# Antibody variants against a bacterial DUF1488 domain-containing protein

Target, a bacterial DUF1488 domain-containing protein: MIEFPNHSRSYDQTRRAVRFWGYDSAIEASFFVTEGALKRLQSDAYLDEPGLLHAFDANRDRICAAAARVYVRGSRGSYDLVAANF

Starting antibody Fv, with heavy (HC) and light (LC) chains each numbered sequentially: VH: EVTLKESGPALVKPTQTLTLTCTFSGFGSIVAEQEVGWIRQPPGKALEWLANIFESDYQQYNPSLKNRLTISKDTSKNQVVLTMTNMDPVDTATYYCARADLNYFDVWGQGTMVTVSS VL: DIQMTQSPSSLSASVGDRVTITCLASEDINGWLAWYQQKPGKAPKLLIYAASKLESGVPSRFSGSGSGTDYTLTISSLQPEDFATYYCQQPWPNPLTFGGGTKVEIK

Co-folded model of the target and the binder:
């Protein structure tokens, strides 16, 4: 079962997405939630870094639930959460 | 190509605190983007995992040693630092830092021998 | 903690021989296993990850197999440079654990 004890997140300007992390025992998995997904979750979000981080923070539980649904144990790389995941 | 190098004292007295540094160099070697672990090997014995620090700066420790260990990143120096308190002769080992991917350690430093004796 | 038991602890083989090393995990590790090579005085080198996937730059004579608790490293045709100690490692449940090693001597 993947868990999300690390409340850190950061904006990735290249991806235009907010990065966050989940933990499957000793394994760290990396996730990105796109600005399109954040806009879906928070329709009044500003699309700059502070606005996207605020939208993430306000919707963290739903974002982590979506991340848990796409997580596959042993998969390399990172996971993208797009608007269709919400 | 990424290269890791451990540095620290070769000799430590019992009860002292050991501080080891792992310096990253080479192309694509930004420590802030890396997962890094420390592993030790007593002479003639098996490898023992000590700690990881993840890309996120989140840390995990071997539970048997967790009260003695601190792992951190110093991004300004492109380094990872391990501190181990209350050293004892049984802690005599070669200490390695290594880069991890899903906790498979794909790049290792050369290791540094630390002897703990009075 | 997951105990990783390697066998044999040492072996001697001739150049060209097929060499097989086993690693037994105390619990099902679901194919989460790495193999490392360590030459005297040197750091370990990753050979195999995810039980069977060959790390980039590793000669194809090395292969890994197994599932559940039983895993195997095979060297299909032993070369002089394969004299080393080999370690298995599980990377998933905390704490990460290594096997005790298998020393391969060329003779």
């Amino acid at each position: 079962m993947i868990e999300f004890p690390n409340h850190s997140r950061s904006y990735d300007q290249t991806r235009r997405a907010v990065r966050f992390w989940g933990y499957d025992s000793a394994i760290e998995a990396s996730f990105f939630v796109t600005e399109g997904a954040l806009k879906r979750l928070q329709s009044d979000a500003y699309l700059d870094e502070p606005g996207l981080l605020h939208a993430f923070d306000a919707n963290r539980d739903r974002i982590c639930a979506a991340a848990a649904r796409v997580y596959v144990r042993g998969s390399r790389g990172s996971y993208d959460l797009v608007a269709a995941n919400f | 190509e990424v290269t890791l190098k451990e540095s620290g004292p070769a000799l430590v007295k019992p009860t002292q605190t050991l501080t080891l540094t792992c310096t990253f160099s080479g192309f694509g070697s930004i420590v802030a983007e890396q997962e890094v672990g420390w592993i030790r090997q007593p002479p003639g014995k098996a490898l023992e995992w000590l700690a990881n620090i993840f890309e996120s700066d989140y840390q995990q420790y071997n539970p048997s040693l967790k009260n003695r260990l601190t792992i951190s990143k110093d991004t300004s120096k492109n380094q990872v630092v391990l501190t181990m308190t209350n050293m004892d002769p049984v802690d005599t080992a070669t200490y390695y830092c290594a880069r991890a991917d899903l906790n498979y350690f794909d790049v290792w430093g050369q290791g540094t021998m630390v002897t703990v004796s009075s | 903690d997951i105990q990783m038991t390697q066998s044999p602890s040492s072996l001697s083989a001739s150049v060209g021989d097929r060499v097989t090393i086993t690693c037994l995990a105390s619990e099902d590790i679901n194919g989460w296993l790495a193999w490392y090579q360590q030459k005297p005085g040197k750091a370990p080198k990753l050979l195999i990850y995810a039980a069977s996937k060959l790390e980039s730059g590793v000669p194809s004579r090395f292969s890994g197999s197994g599932s559940g608790t039983d895993y195997t490293l095979t060297i299909s045709s032993l070369q002089p440079e394969d004299f080393a100690t080999y370690y298995c490692q599980q990377p998933w449940p905390n704490p990460l654990t290594f096997g005790g090693g298998t020393k391969v001597e060329i003779k």

All structures and outcomes here come from computation, not from experiment.

## Step 1: HC L102Q

In which direction does HC L102Q move binding, with the starting design as the reference? Predicted binding improves greatly, and the variant becomes the reference.

In CDR-H3, leucine rests against target I27 and R76, whereas glutamine keeps only I27. Elsewhere, HC E55 gains hydrogen bonds to target W21 and S30, and HC D101 packs against target R76, while HC Q60 and LC N94 lose bonds to target S25. A polar side chain may suit the charged surroundings better than leucine.

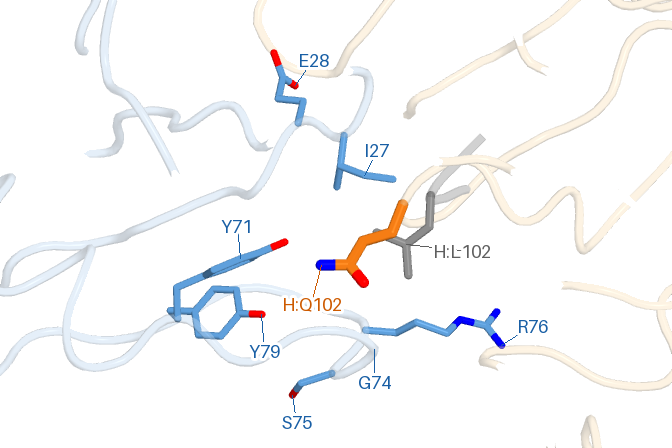
HC L102Q near target I27, R76 and Y79, with the old side chain gray, the new one orange and target residues blue. These views use one predicted model apiece and draw its polar contacts as dashes; the description keeps to bonds found in a majority of the models.

## Step 2: HC F54Q

What happens to affinity when HC F54Q is introduced? Predicted affinity falls, so the reference stays.

This CDR-H2 phenylalanine lies against target Y23 and E28. Glutamine keeps the E28 contact, leaves Y23 and hydrogen-bonds to the target A26 backbone. The new bond seems a poor substitute for a broad aromatic surface.

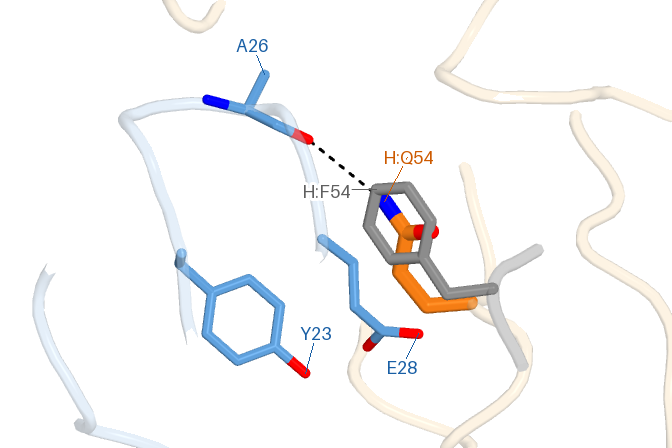
HC F54Q beside target Y23, A26 and E28.

## Step 3: HC D101Y

Does HC D101Y cost us anything in binding? Yes, a large loss is predicted, and the change is dropped.

Like the CDR-H3 aspartate, tyrosine touches target R76 and bonds to the target G77 backbone, but it cannot form the salt bridge to R76. HC E55 and HC S56 also lose hydrogen bonds, so both the missing charge and disturbance from the bulky ring may contribute.

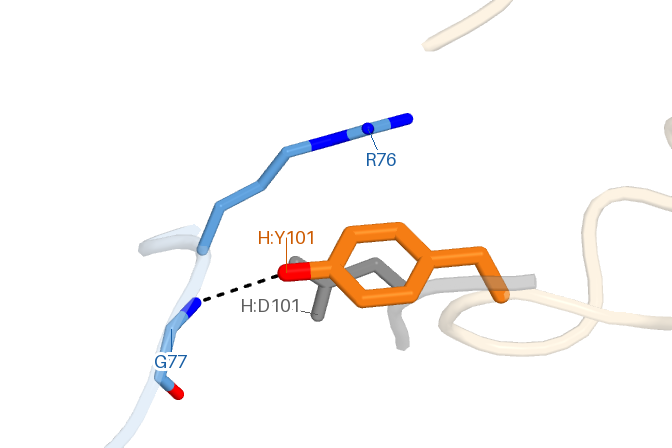
HC D101Y beside target R76 and G77.

## Step 4: HC F54Y + HC N103Y

Is complex formation favoured or disfavoured by HC F54Y + HC N103Y? It is strongly disfavoured in the model, and neither change is kept.

HC Y54 retains contact with target Y23 and E28 and adds a bond to the target A26 backbone. In CDR-H3, HC Y103 still touches target I27 but loses asparagine's bond to that same backbone. HC E55 loses hydrogen bonds too, and HC E35 comes close to the like-charged target E28. This step alone cannot divide the blame.

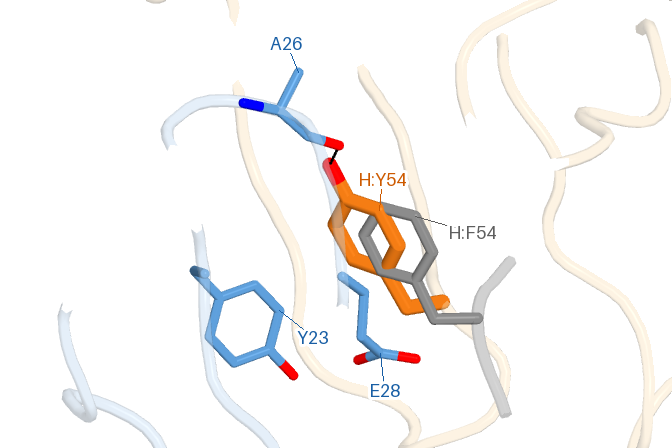
HC F54Y beside target Y23, A26 and E28.

## Step 5: HC Q102S

Does HC Q102S weaken or strengthen the grip on the target? Neither: the predicted grip is essentially unchanged, and the reference keeps glutamine.

Serine gives up close packing with target I27 and only grazes that residue and the target loop from S75 to G77. This suggests that polarity matters more here than reach.

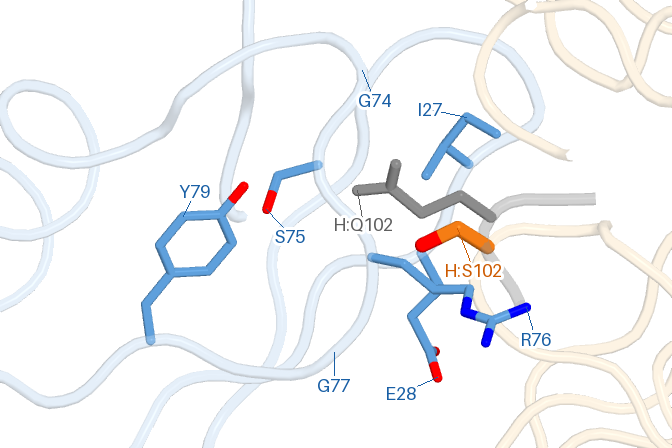
HC Q102S near target I27, S75, R76 and G77.

## Step 6: HC D101E + HC Y104N

Which way does binding go with HC D101E + HC Y104N? Computed binding deteriorates sharply, and the reference stands.

Both original CDR-H3 residues lie against target R76, and the aspartate forms a salt bridge with it. The variant cannot be placed reliably, so its contacts are unknown. Glutamate preserves the charge, leaving its extra length, the loss of the tyrosine ring, or both as plausible causes.

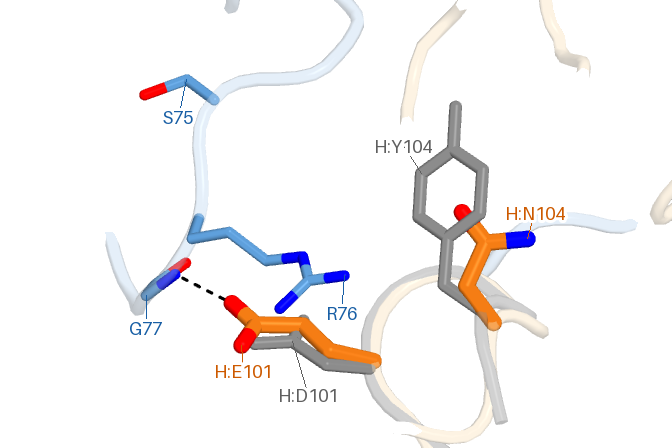
HC D101E + HC Y104N near target S75, R76 and G77.

## Step 7: LC L96Y

How does affinity respond to LC L96Y? Predicted affinity falls steeply, so leucine stays.

This CDR-L3 leucine hardly reaches target A26, while tyrosine packs against it. The added contact does not explain the loss, though the ring may be too large for the space.

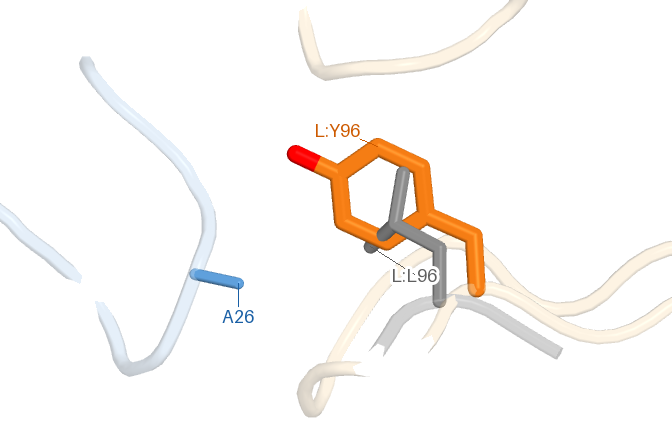
LC L96Y beside target A26.

## Step 8: HC Y58T

Is there a cost in binding to HC Y58T? No, a gain is predicted, and this variant becomes the reference.

The CDR-H2 tyrosine leans on target N6 and Y23, which threonine only brushes. Meanwhile HC Q102 gains a hydrogen bond to target Y79. A smaller residue here may let the antibody settle better elsewhere.

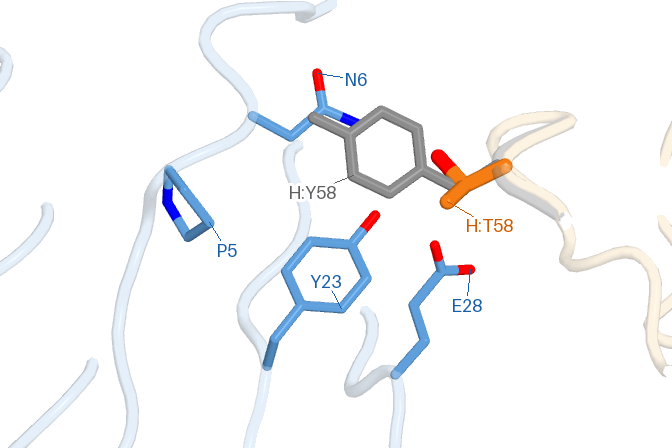
HC Y58T near target P5, N6, Y23 and E28.

## Step 9: HC Q102L

Does HC Q102L favour or disfavour the complex? The model strongly disfavours it, and glutamine is retained.

Restoring leucine gives packing against target I27, A29, G74 and R76, but removes hydrogen bonds to target Y79 and the S75 backbone. The salt bridge from HC D101 to target R76 also goes, as does the bond from LC K53 to target G74. In line with steps 1 and 5, this site appears to prefer a polar residue over extra hydrophobic contact.

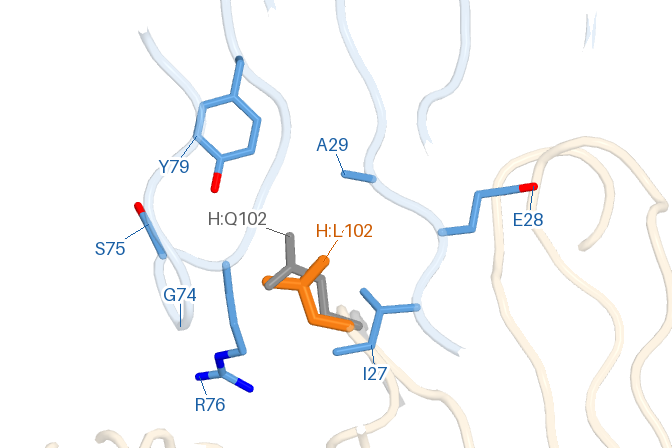
HC Q102L among target I27, A29, G74, S75, R76 and Y79.

## Step 10: LC E55M

Is the grip weaker or stronger with LC E55M? It is predicted to be weaker, so the change is set aside.

This CDR-L2 glutamate forms a salt bridge with target R76. Methionine still touches the arginine but is neutral, which suggests that the negative charge is what counts.

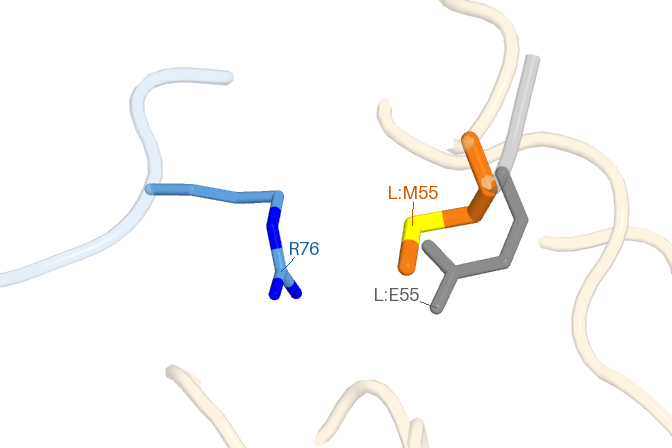
LC E55M beside target R76.

## Step 11: HC S56G

In which direction does HC S56G shift binding? Modelled binding deteriorates greatly, and serine stays.

In CDR-H2, serine sits against target W21, hydrogen-bonds to target Y23 and E28, and also reaches E28 through its backbone. The glycine variant yields no dependable structure of the complex. Losing the hydroxyl and loosening the loop could both contribute.

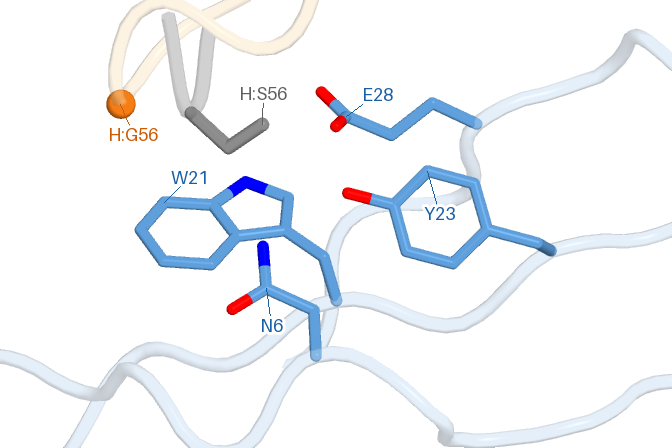
HC S56G laid onto the reference's pose, near target N6, W21, Y23 and E28.

## Step 12: LC A50V

What does LC A50V do to affinity? Predicted affinity holds steady, and the reference keeps alanine.

In CDR-L2, alanine touches target G74, and valine reaches target R73 as well. HC Q102 shifts its hydrogen bond from the backbone of target S75 to that of G74, while LC K53 loses its own bond there. The gains and losses may cancel.

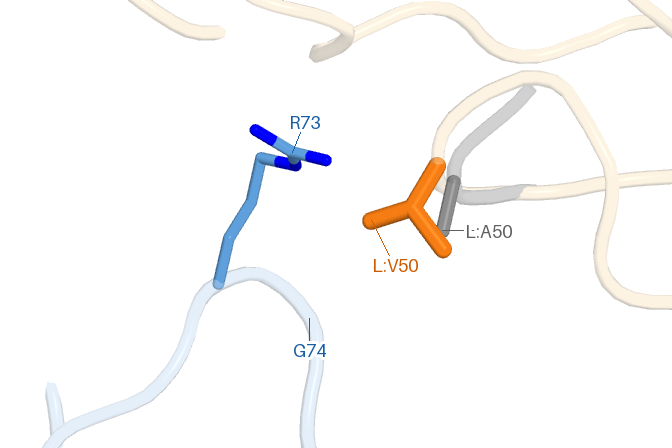
LC A50V beside target R73 and G74.

## Step 13: HC D106N + LC N30W

Do we give up any binding with HC D106N + LC N30W? Yes, the predicted loss is large, and both changes are dropped.

In the reference, HC D106 in CDR-H3 forms a salt bridge with target R76, and LC N30 in CDR-L1 touches target R73. The variant's placement is too uncertain to assign contacts. The removed charge, the added bulk or both could be responsible.

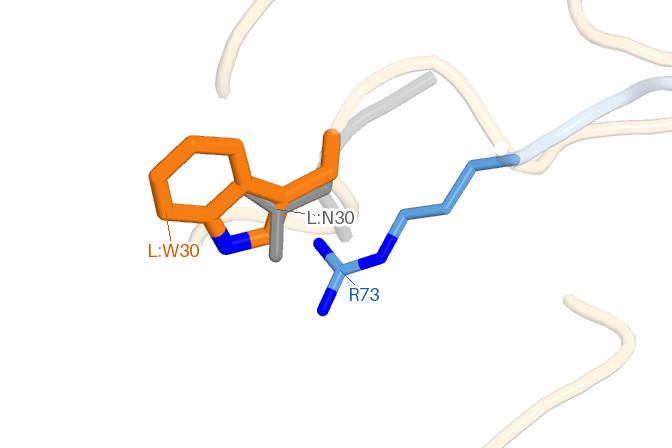
LC N30W laid onto the reference's pose, beside target R73.

## Step 14: LC W32V + LC P93G

Is complex formation helped or hindered by LC W32V + LC P93G? It is favoured in the model, and both changes enter the reference.

In CDR-L1, tryptophan contacts target I27, R73 and G74, whereas valine keeps only R73. In CDR-L3, proline and glycine alike merely skim target S25 and A26. Other contacts disappear too, including the salt bridge from HC D101 to target R76, which is therefore not indispensable. The contacts do not explain the gain, and neither change can be credited alone.

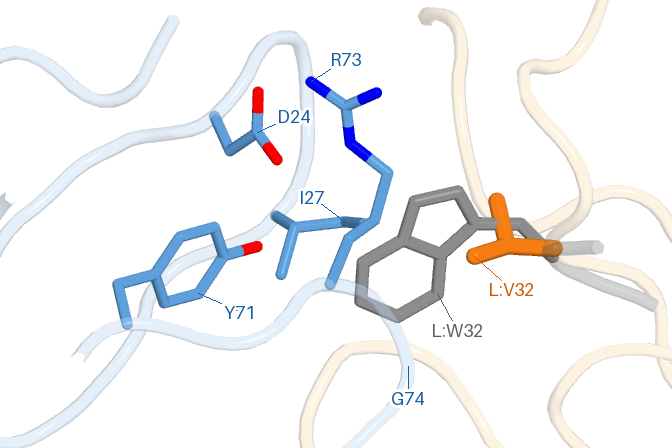
LC W32V near target I27, R73 and G74.

## Step 15: HC F54Y

Does HC F54Y alone loosen or tighten the grip? Neither: the computed grip is about the same, and phenylalanine stays.

Tyrosine keeps target E28 and trades packing with target Y23 for a bond to the A26 backbone. Glutamine makes the same trade in step 2 and fares worse, so the ring itself seems to matter. The result also points to HC N103Y as the likelier problem in step 4, although the reference has since changed.

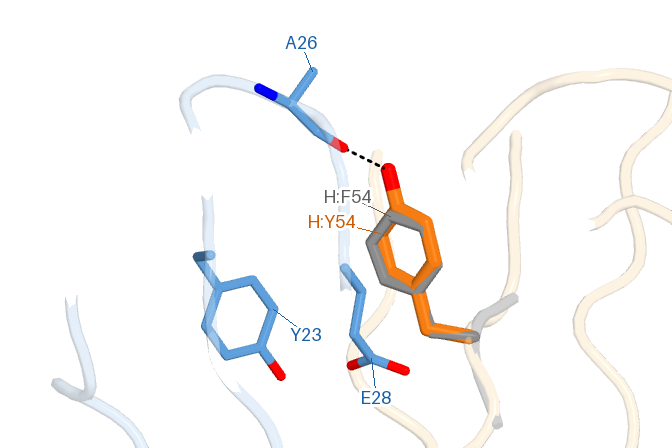
HC F54Y near target Y23, A26 and E28.

## Step 16: LC K53T + LC G93Y

Which way does LC K53T + LC G93Y move binding? No clear shift is predicted, and the reference is unchanged.

The CDR-L2 lysine only grazes target G74 and S75, and threonine makes no lasting contact. LC Y93, like glycine, hardly meets target S25 and A26. Although HC Y104 gains contact with target G74, both changed positions appear peripheral.

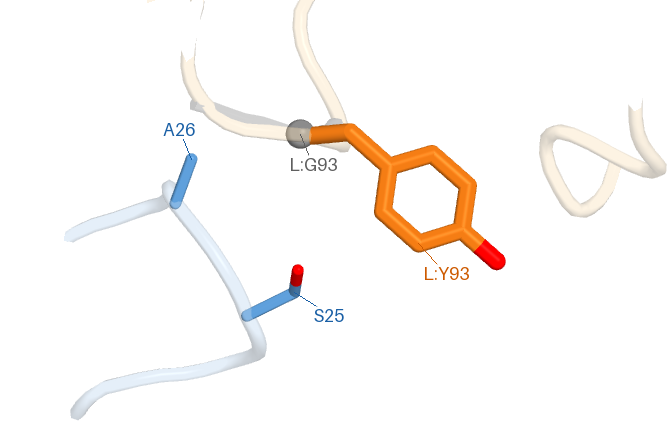
LC G93Y near target S25 and A26.

## Step 17: HC Q60L

What becomes of affinity with HC Q60L? Predicted affinity holds steady, so glutamine remains.

This CDR-H2 glutamine touches target A26 and bonds to its backbone, whereas leucine scarcely reaches it. That bond apparently adds little, perhaps because water can satisfy the same groups.

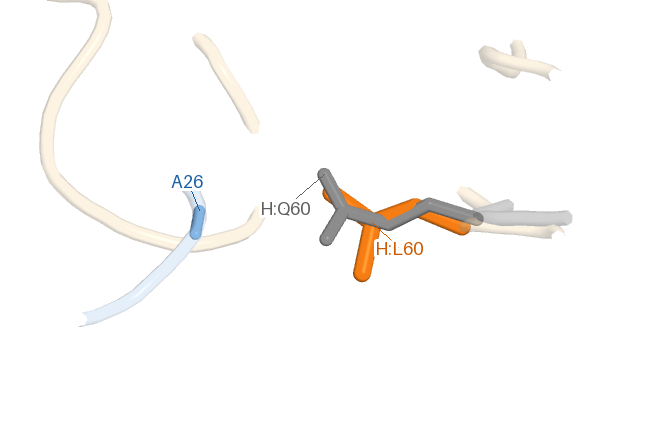
HC Q60L beside target A26.

## The resulting design

The best design is that of step 14, carrying HC Y58T + HC L102Q + LC W32V + LC P93G. It is predicted to bind far better than the start, and its interface is modelled with confidence.

Its sequence: VH: EVTLKESGPALVKPTQTLTLTCTFSGFGSIVAEQEVGWIRQPPGKALEWLANIFESDTQQYNPSLKNRLTISKDTSKNQVVLTMTNMDPVDTATYYCARADQNYFDVWGQGTMVTVSS VL: DIQMTQSPSSLSASVGDRVTITCLASEDINGVLAWYQQKPGKAPKLLIYAASKLESGVPSRFSGSGSGTDYTLTISSLQPEDFATYYCQQPWGNPLTFGGGTKVEIK

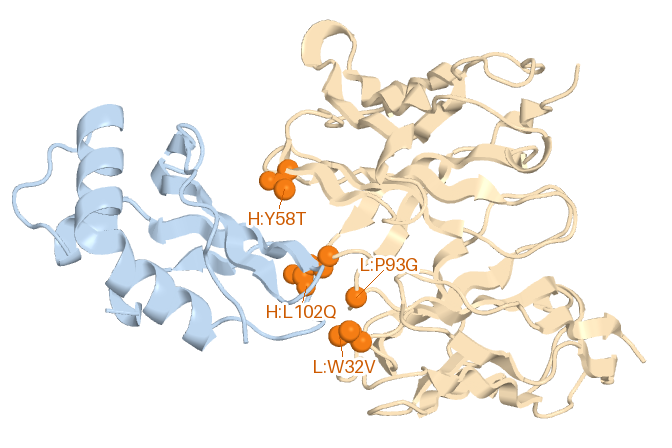
The whole final complex, with the target pale blue, the antibody pale orange and side chains that differ from the start as orange spheres.

## What this target wants from a binder

Around target R76, the predictions favour acidic partners: glutamate at LC 55, aspartate over tyrosine at HC 101 and, on the evidence of paired changes only, aspartate at HC 106 and a supporting tyrosine at HC 104. Nearby, HC 102 does best with a polar residue such as glutamine or serine.

Along the target strands bearing R19, W21, Y23 and E28, they favour an aromatic ring at HC 54 and serine at HC 56. HC E55 adds a salt bridge to target R19, and LC W92 holds target D24 to A26, though neither is varied here. Asparagine at HC 103, bonded to the target A26 backbone, is probably worth keeping.

Smaller residues are favoured at HC 58 and, as a pair, at LC 32 and LC 93, while HC 60, LC 50, LC 53 and LC 93 allow some variation. The predictions argue against leucine at HC 102, tyrosine at LC 96, glycine at HC 56 and removing the acids around target R76. More contact does not by itself mean better predicted binding.